# Side-chain changes in a minibinder against a DUF2203 protein

The target was a DUF2203 domain-containing protein from Pseudobdellovibrionaceae, and the sequence used may represent one domain of it. Its binding site combined a helical surface of hydrophobic, polar and charged residues with neighboring strands and loops.

Target sequence: MHSFVHIEDRKIFSLAEAQRILPIIQKITEKAQKETQVLVQQLELIQQVDAQRSKVLEIRIDEIMNQWRGQISRLGGIPQGVWVVDFDHGNGLYCWKYPEMNIYCEHGYQDGFTGRRYLKTPTA

Starting minibinder, 69 residues: MPELTPEQQRRVQARLNWRFVVFIAEKELGLRPPTYREFLALARELGLEDQPMDRADALAVVALYKAAQ

Modelled complex:
Amino acid sequence: MHSFVHIEDRKIFSLAEAQRILPIIQKITEKAQKETQVLVQQLELIQQVDAQRSKVLEIRIDEIMNQWRGQISRLGGIPQGVWVVDFDHGNGLYCWKYPEMNIYCEHGYQDGFTGRRYLKTPTA
Amino acid sequence: MPELTPEQQRRVQARLNWRFVVFIAEKELGLRPPTYREFLALARELGLEDQPMDRADALAVVALYKAAQ
């Protein structure tokens, strides 16, 4: 039994479709990455001396990450990790990681990020 | 805005990986979340401390955490 029903109506992307929305994905991810980077740096400065402020920073980081995951999901992407987005193409997942300029990689449904490989050049 | 050094980037990545693991442990599985120190020990064991961590990676860390309780 799954923790909740994992029957998802995922959008299936062609490479062209994923590339088309990638600029939007890049902008929202860049914003989240920059905001959380600042907060993590603040957290590291104070964590040993101010537990109450550390908790506030952790909560804020969590809020930004949750918002990012929701934004990626609403666009049809799969927010796999920080800052990794997958796009289901029917036979596996296109895989993008901030700050990559394009979608260069894919992996099988069971391979995960570390198993990703460069997209093959199609033969004419 | 000054660019982070590679070491600063790895530290930021490790912290954000920790918050992701906390999210999985607490909100999805109802477990008491690991502290940062606990996270680091488990993630190092799996070689996942400061690399991008996908959901399967986070679940592996949480599984080790749960087993250690």

All structures and effects on binding described here came from computation, not experiment. Each mutant carried a single change to the template, meaning the best design up to that point.

## Binder helix 1 and the helical face of the target

Changing F to A at position 23, in binder helix 1, was predicted to be harmless. The phenylalanine had rested against target R69, whereas alanine made no lasting contact, which suggested that the ring contributed little. The starting design remained the template.

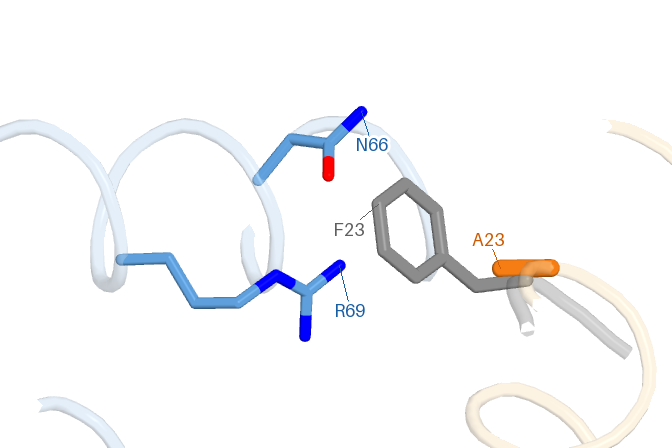
F to A at position 23 near target N66 and R69, with the old side chain in gray, the new one in orange and target residues in blue. Here and below, any dashes link polar atoms that lie close in one sampled model; a bond that most other predictions lack is treated as absent in the text.

Predicted affinity was far lower for L to H at position 16. The leucine had occupied a largely nonpolar patch formed by target T36, V40, V82 and W83, and the mutant could not be placed reliably on the target. Burying a polar imidazole there was probably costly, and leucine was retained.

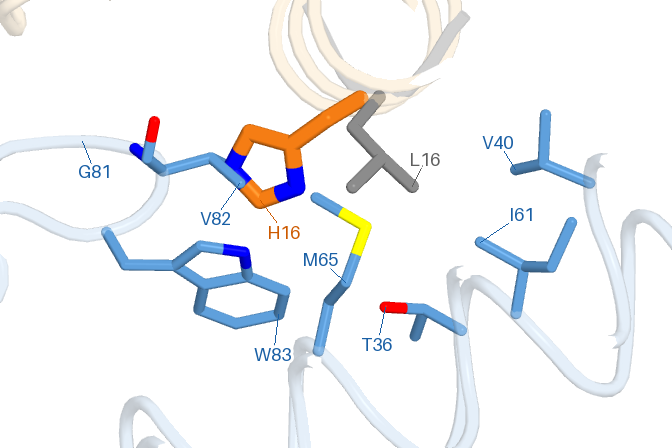
L to H at position 16, overlaid on the template's pose, with target T36, V40, V82 and W83.

The change of V to A at position 12 was predicted to destabilize the complex and was not kept. Valine had lain against target Q37 and V40, while alanine only grazed V40. Losing two methyl groups probably left this surface less well covered.

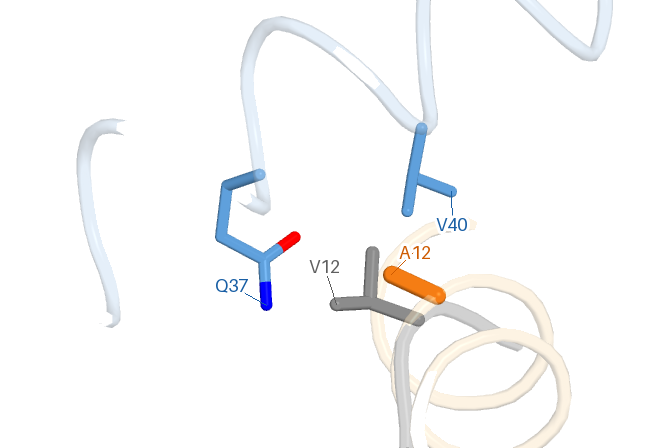
V to A at position 12, with target Q37 and V40.

With L to V at position 16, the design was expected to be a weaker binder. Valine still touched target V82 and gained M65, but lost T36, V40 and W83. Hydrophobicity alone seemed insufficient without the reach of leucine, which stayed in the template.

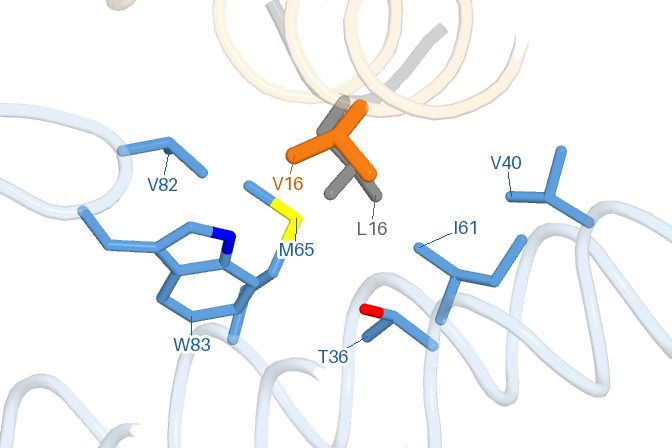
L to V at position 16, with target T36, V40, M65, V82 and W83.

The predicted effect of V to W at position 12 was negative. Tryptophan kept target Q37 and V40, added Q33, V82 and W83, and formed a hydrogen bond with T36. However, binder R15 lost its salt bridge to target E44, and binder L16 and R19 lost contact with target V40 and I61, respectively. The bulky indole apparently gained contacts at its neighbors' expense, and valine was retained.

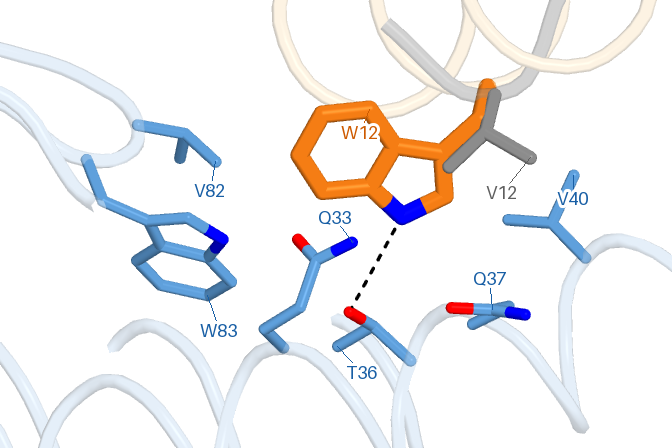
V to W at position 12, with target Q33, T36, Q37, V40, V82 and W83.

Changing L to R at position 16 was predicted to be very harmful, and the mutant was discarded. No dependable bound arrangement emerged. A long, charged side chain presumably could not be accommodated where leucine had fitted among target T36, V40, V82 and W83.

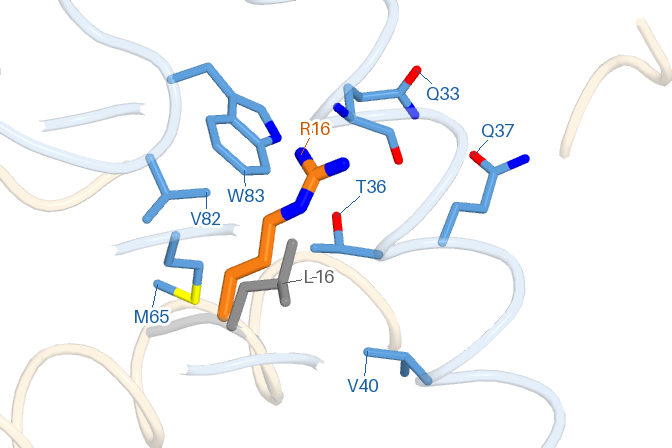
L to R at position 16, overlaid on the template's pose, with target T36, V40, V82 and W83.

For W to K at position 18, also in helix 1, predicted affinity was lower. Tryptophan had leaned on target E58, which lysine scarcely reached despite its complementary charge. Binder R11, V12 and F20 also lost packing against target E44, V40 and G81, respectively, while binder P52 gained target V84. This pattern suggested a wider shift in the binder's seating, and tryptophan stayed.

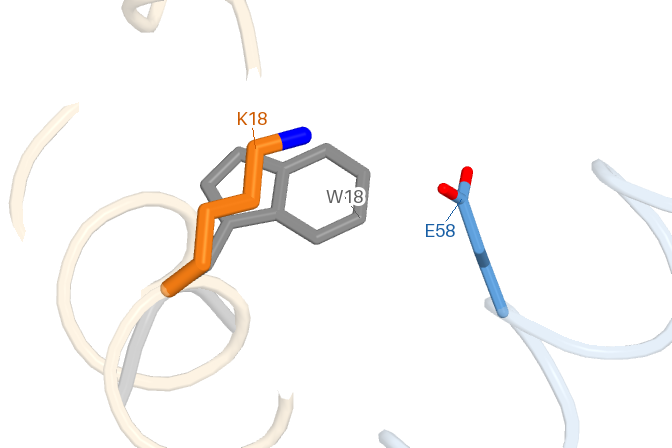
W to K at position 18, with target E58.

## The acidic residues and adjoining hydrophobic patch

The change of R to Q at position 19, in helix 1, was predicted to destabilize the complex severely. Arginine had run alongside target E58, I61 and M65 and formed salt bridges with E58 and D62. The mutant's placement was uncertain, but the shorter, neutral glutamine could not have supplied those ion pairs. It was not carried forward.

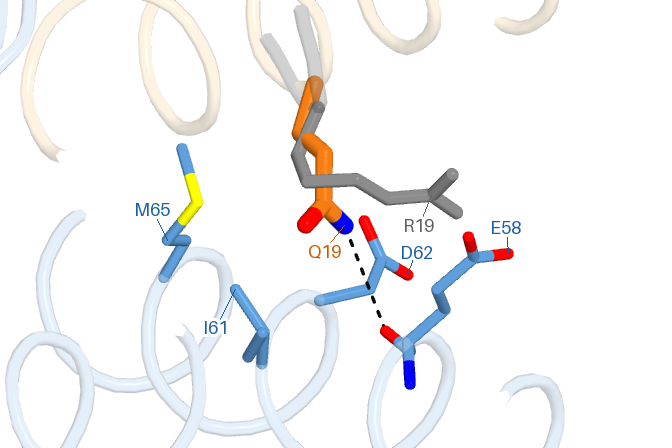
R to Q at position 19, with target E58, I61, D62 and M65.

A weaker binder was expected from R to K at position 19. Lysine preserved both salt bridges and the packing against target I61 and M65, while binder R15 switched its salt bridge from target E44 to E58. Positive charge therefore seemed only part of the requirement, and the broader hydrogen bonding of a guanidinium group may also have mattered. Arginine was retained.

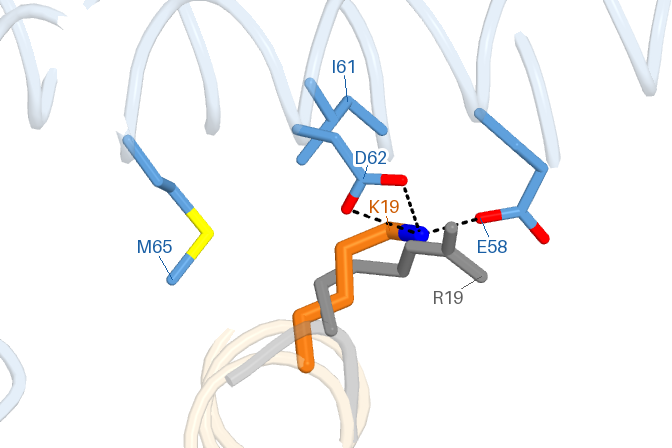
R to K at position 19, with target E58, I61, D62 and M65.

The predicted effect of L to F at position 16 was strongly negative, leaving the template unchanged. The mutant had no well-defined binding mode. Although phenylalanine is hydrophobic, its rigid ring probably fitted poorly into the space that leucine had filled between target T36, V40, V82 and W83.

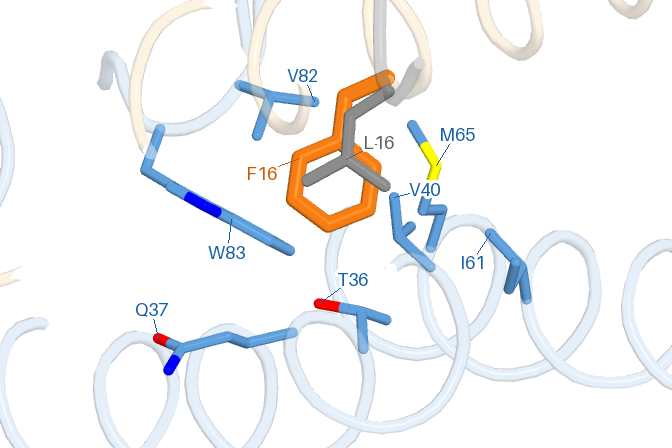
L to F at position 16, with target T36, V40, V82 and W83.

Changing R to Y at position 15, in helix 1, was predicted to stabilize the complex. Arginine had contacted target V40 and L43, with a salt bridge to E44 and a hydrogen bond to Q47. Tyrosine kept V40 and L43, reached I61, and replaced those polar links with a hydrogen bond to E58. Its ring and hydroxyl plausibly suited a hydrophobic surface with an acidic edge, even though binder R11, W18 and R19 lost packing against target E44, E58 and I61, respectively. This mutant became the template.

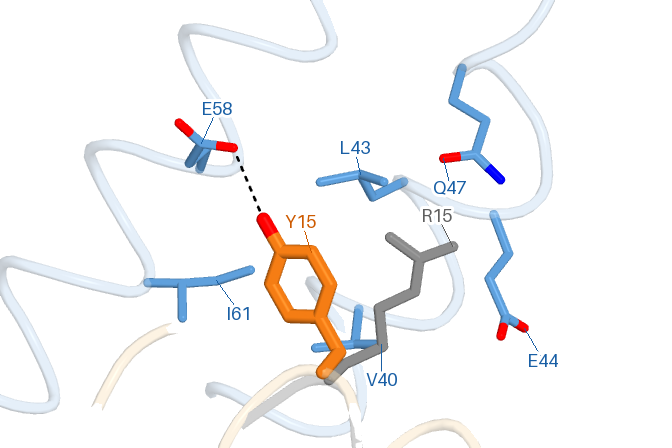
R to Y at position 15, with target V40, L43, E44, Q47, E58 and I61.

On the new template, F to R at position 23 left predicted affinity about the same and was not adopted. Like phenylalanine, arginine lay against target R69, now bringing two positive charges together. Any repulsion appeared to cost little.

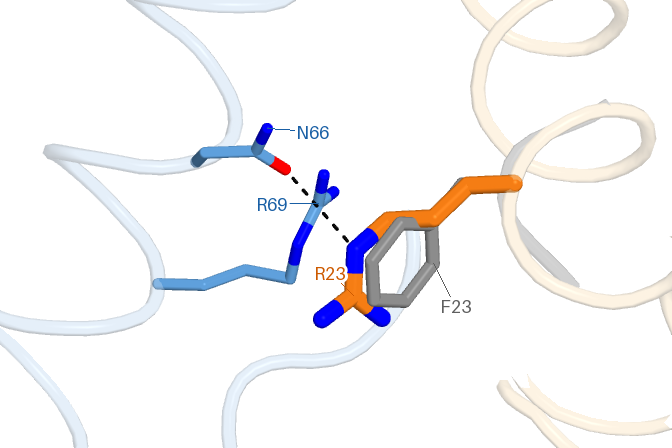
F to R at position 23, with target N66 and R69.

The change of Y to I at position 15 was predicted to be harmful. Isoleucine touched target V40 and E44 but gave up L43, I61 and the hydrogen bond to E58. Binder R11 and W18 recovered their packing on the target, apparently without making up for the shorter reach and missing hydroxyl. Tyrosine was kept.

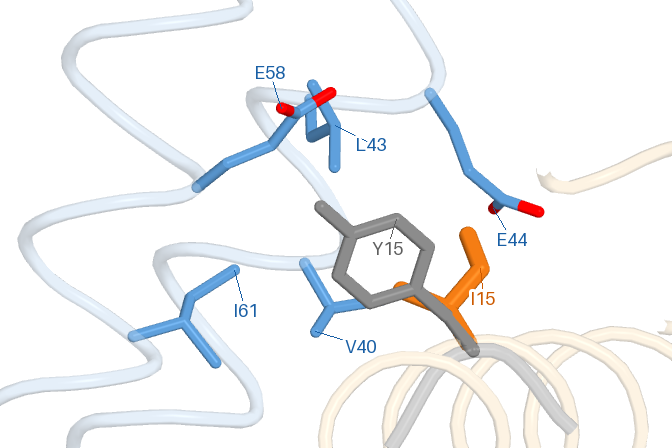
Y to I at position 15, with target V40, L43, E44, E58 and I61.

## The strands and loops alongside the helical face

Predicted affinity was higher for Q to E at position 13, in helix 1. Glutamine had formed a hydrogen bond to the backbone of target V82, whereas glutamate had no persistent target partner. Binder F20 and D54 also lost contact with target Q80, so the contacts did not explain the gain. E13 joined Y15 in the template.

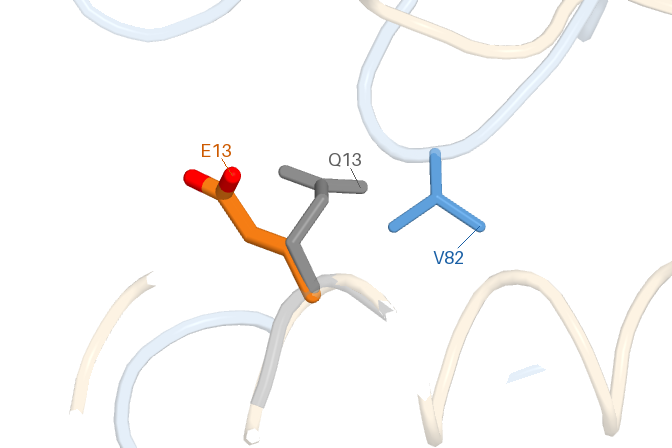
Q to E at position 13, with target V82.

Changing P to R at position 52, in a binder loop, was predicted to destabilize the complex. Proline had sat against target K97 and F113. Arginine gained a hydrogen bond to the backbone of target Y98, but lost F113 and brought its positive charge close to K97. These costs, perhaps with added loop flexibility, seemed to outweigh the restored packing of binder R11 and F20 against target E44 and Q80. Proline stayed.

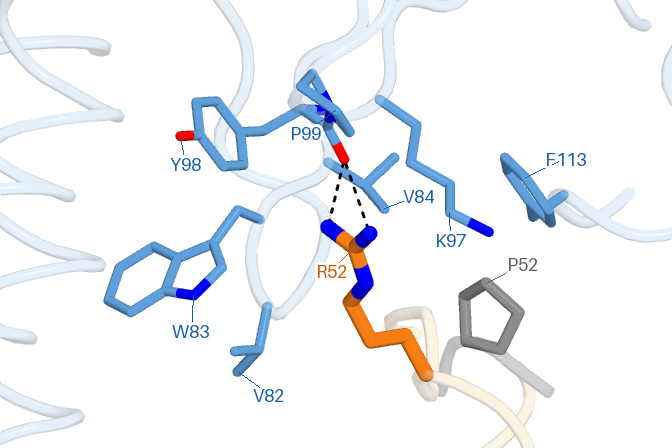
P to R at position 52, with target K97, Y98 and F113.

With R to F at position 19, the design was expected to be a much weaker binder and was set aside. The ring contacted target L43, E58, I61 and M65 but could form neither salt bridge. Binder Y15 also shifted from target E58 and I61 to E44 and Q47. Phenylalanine may thus have displaced the tyrosine while depriving the acidic pair of its partner.

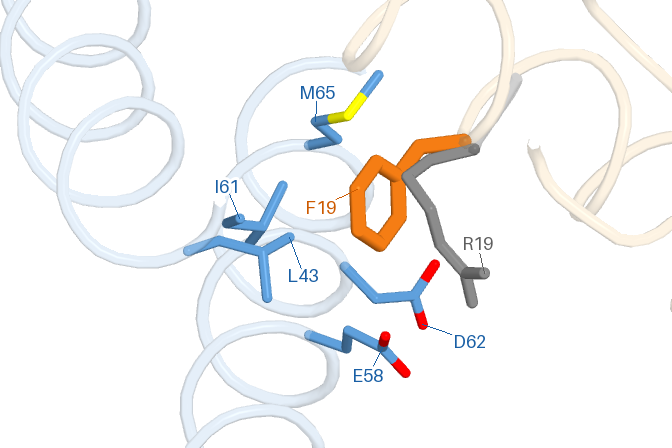
R to F at position 19, with target L43, E58, I61, D62 and M65.

The predicted effect of D to E at position 54, in the binder loop, was neutral. Glutamate preserved both the packing against target F113 and the hydrogen bond to its backbone. It also reached target Q80 and G112, and binder P52 gained target V84, but proximity to the negative charge of target D86 may have offset these additions. Aspartate was retained.

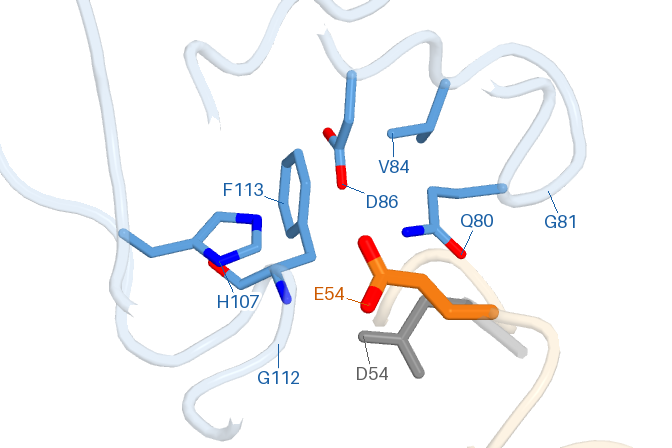
D to E at position 54, with target Q80, D86, G112 and F113.

The change of F to W at position 23 was predicted to be harmless and was not carried forward. Tryptophan maintained the contact with target R69 and added a hydrogen bond to N66. That bond may simply have replaced one with water, consistent with the tolerance of this position.

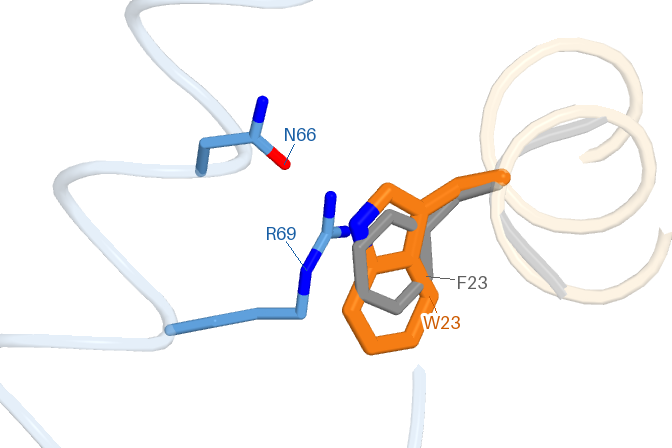
F to W at position 23, with target N66 and R69.

For R to N at position 19, predicted affinity was lower, and arginine remained. Asparagine still touched target M65 and formed a hydrogen bond with D62, but both salt bridges disappeared, as did the hydrogen bond from binder Y15 to target E58. Binder R11 and F20 regained packing against target E44 and Q80. The link to D62 may explain why asparagine cost less than phenylalanine, although its advantage over glutamine was unexplained.

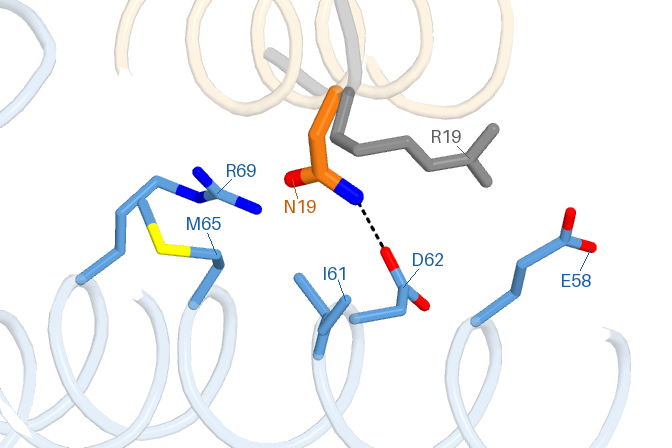
R to N at position 19, with target E58, D62 and M65.

## The interface as a whole

The best design combined R to Y at position 15 with Q to E at position 13. Its interface was modelled with confidence, and its predicted affinity was far higher than that of the starting design.

Final sequence: MPELTPEQQRRVEAYLNWRFVVFIAEKELGLRPPTYREFLALARELGLEDQPMDRADALAVVALYKAAQ

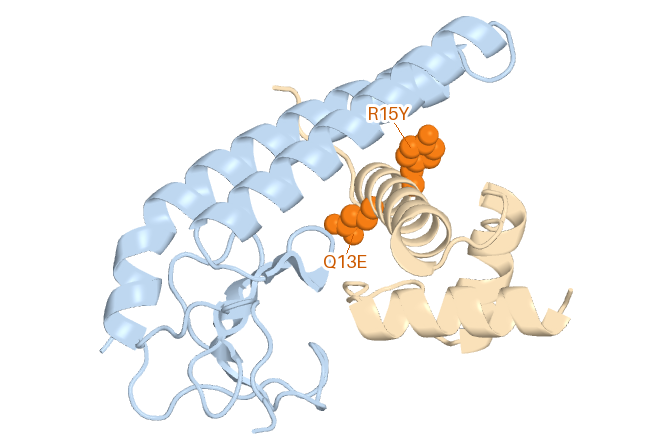
The final complex, with the target in pale blue, the binder in pale orange and the changed binder side chains, Y15 and E13, as orange spheres.

The predictions favored an interface carried by binder positions 12, 15, 16 and 19, along one face of helix 1. Position 16 called for leucine against target T36, V40, V82 and W83, with valine weaker and aromatic or charged replacements much weaker in the models. Position 19 favored arginine bridging target E58 and D62, which even lysine did not match. Position 15 preferred tyrosine, combining hydrophobic packing with a hydrogen bond to target E58, and position 12 preferred valine to either a smaller or a much larger side chain.

Around this core, the predictions favored binder W18 and E13, though neither had a steady target contact in the final design, and P52 against target K97 and F113. Position 54 accepted either acidic residue, and position 23 tolerated everything tried. The changes to avoid were those that altered the fit at position 16, removed arginine at 19, added neighbor-displacing bulk at 12, or placed a positive charge beside target K97 at the expense of contact with F113.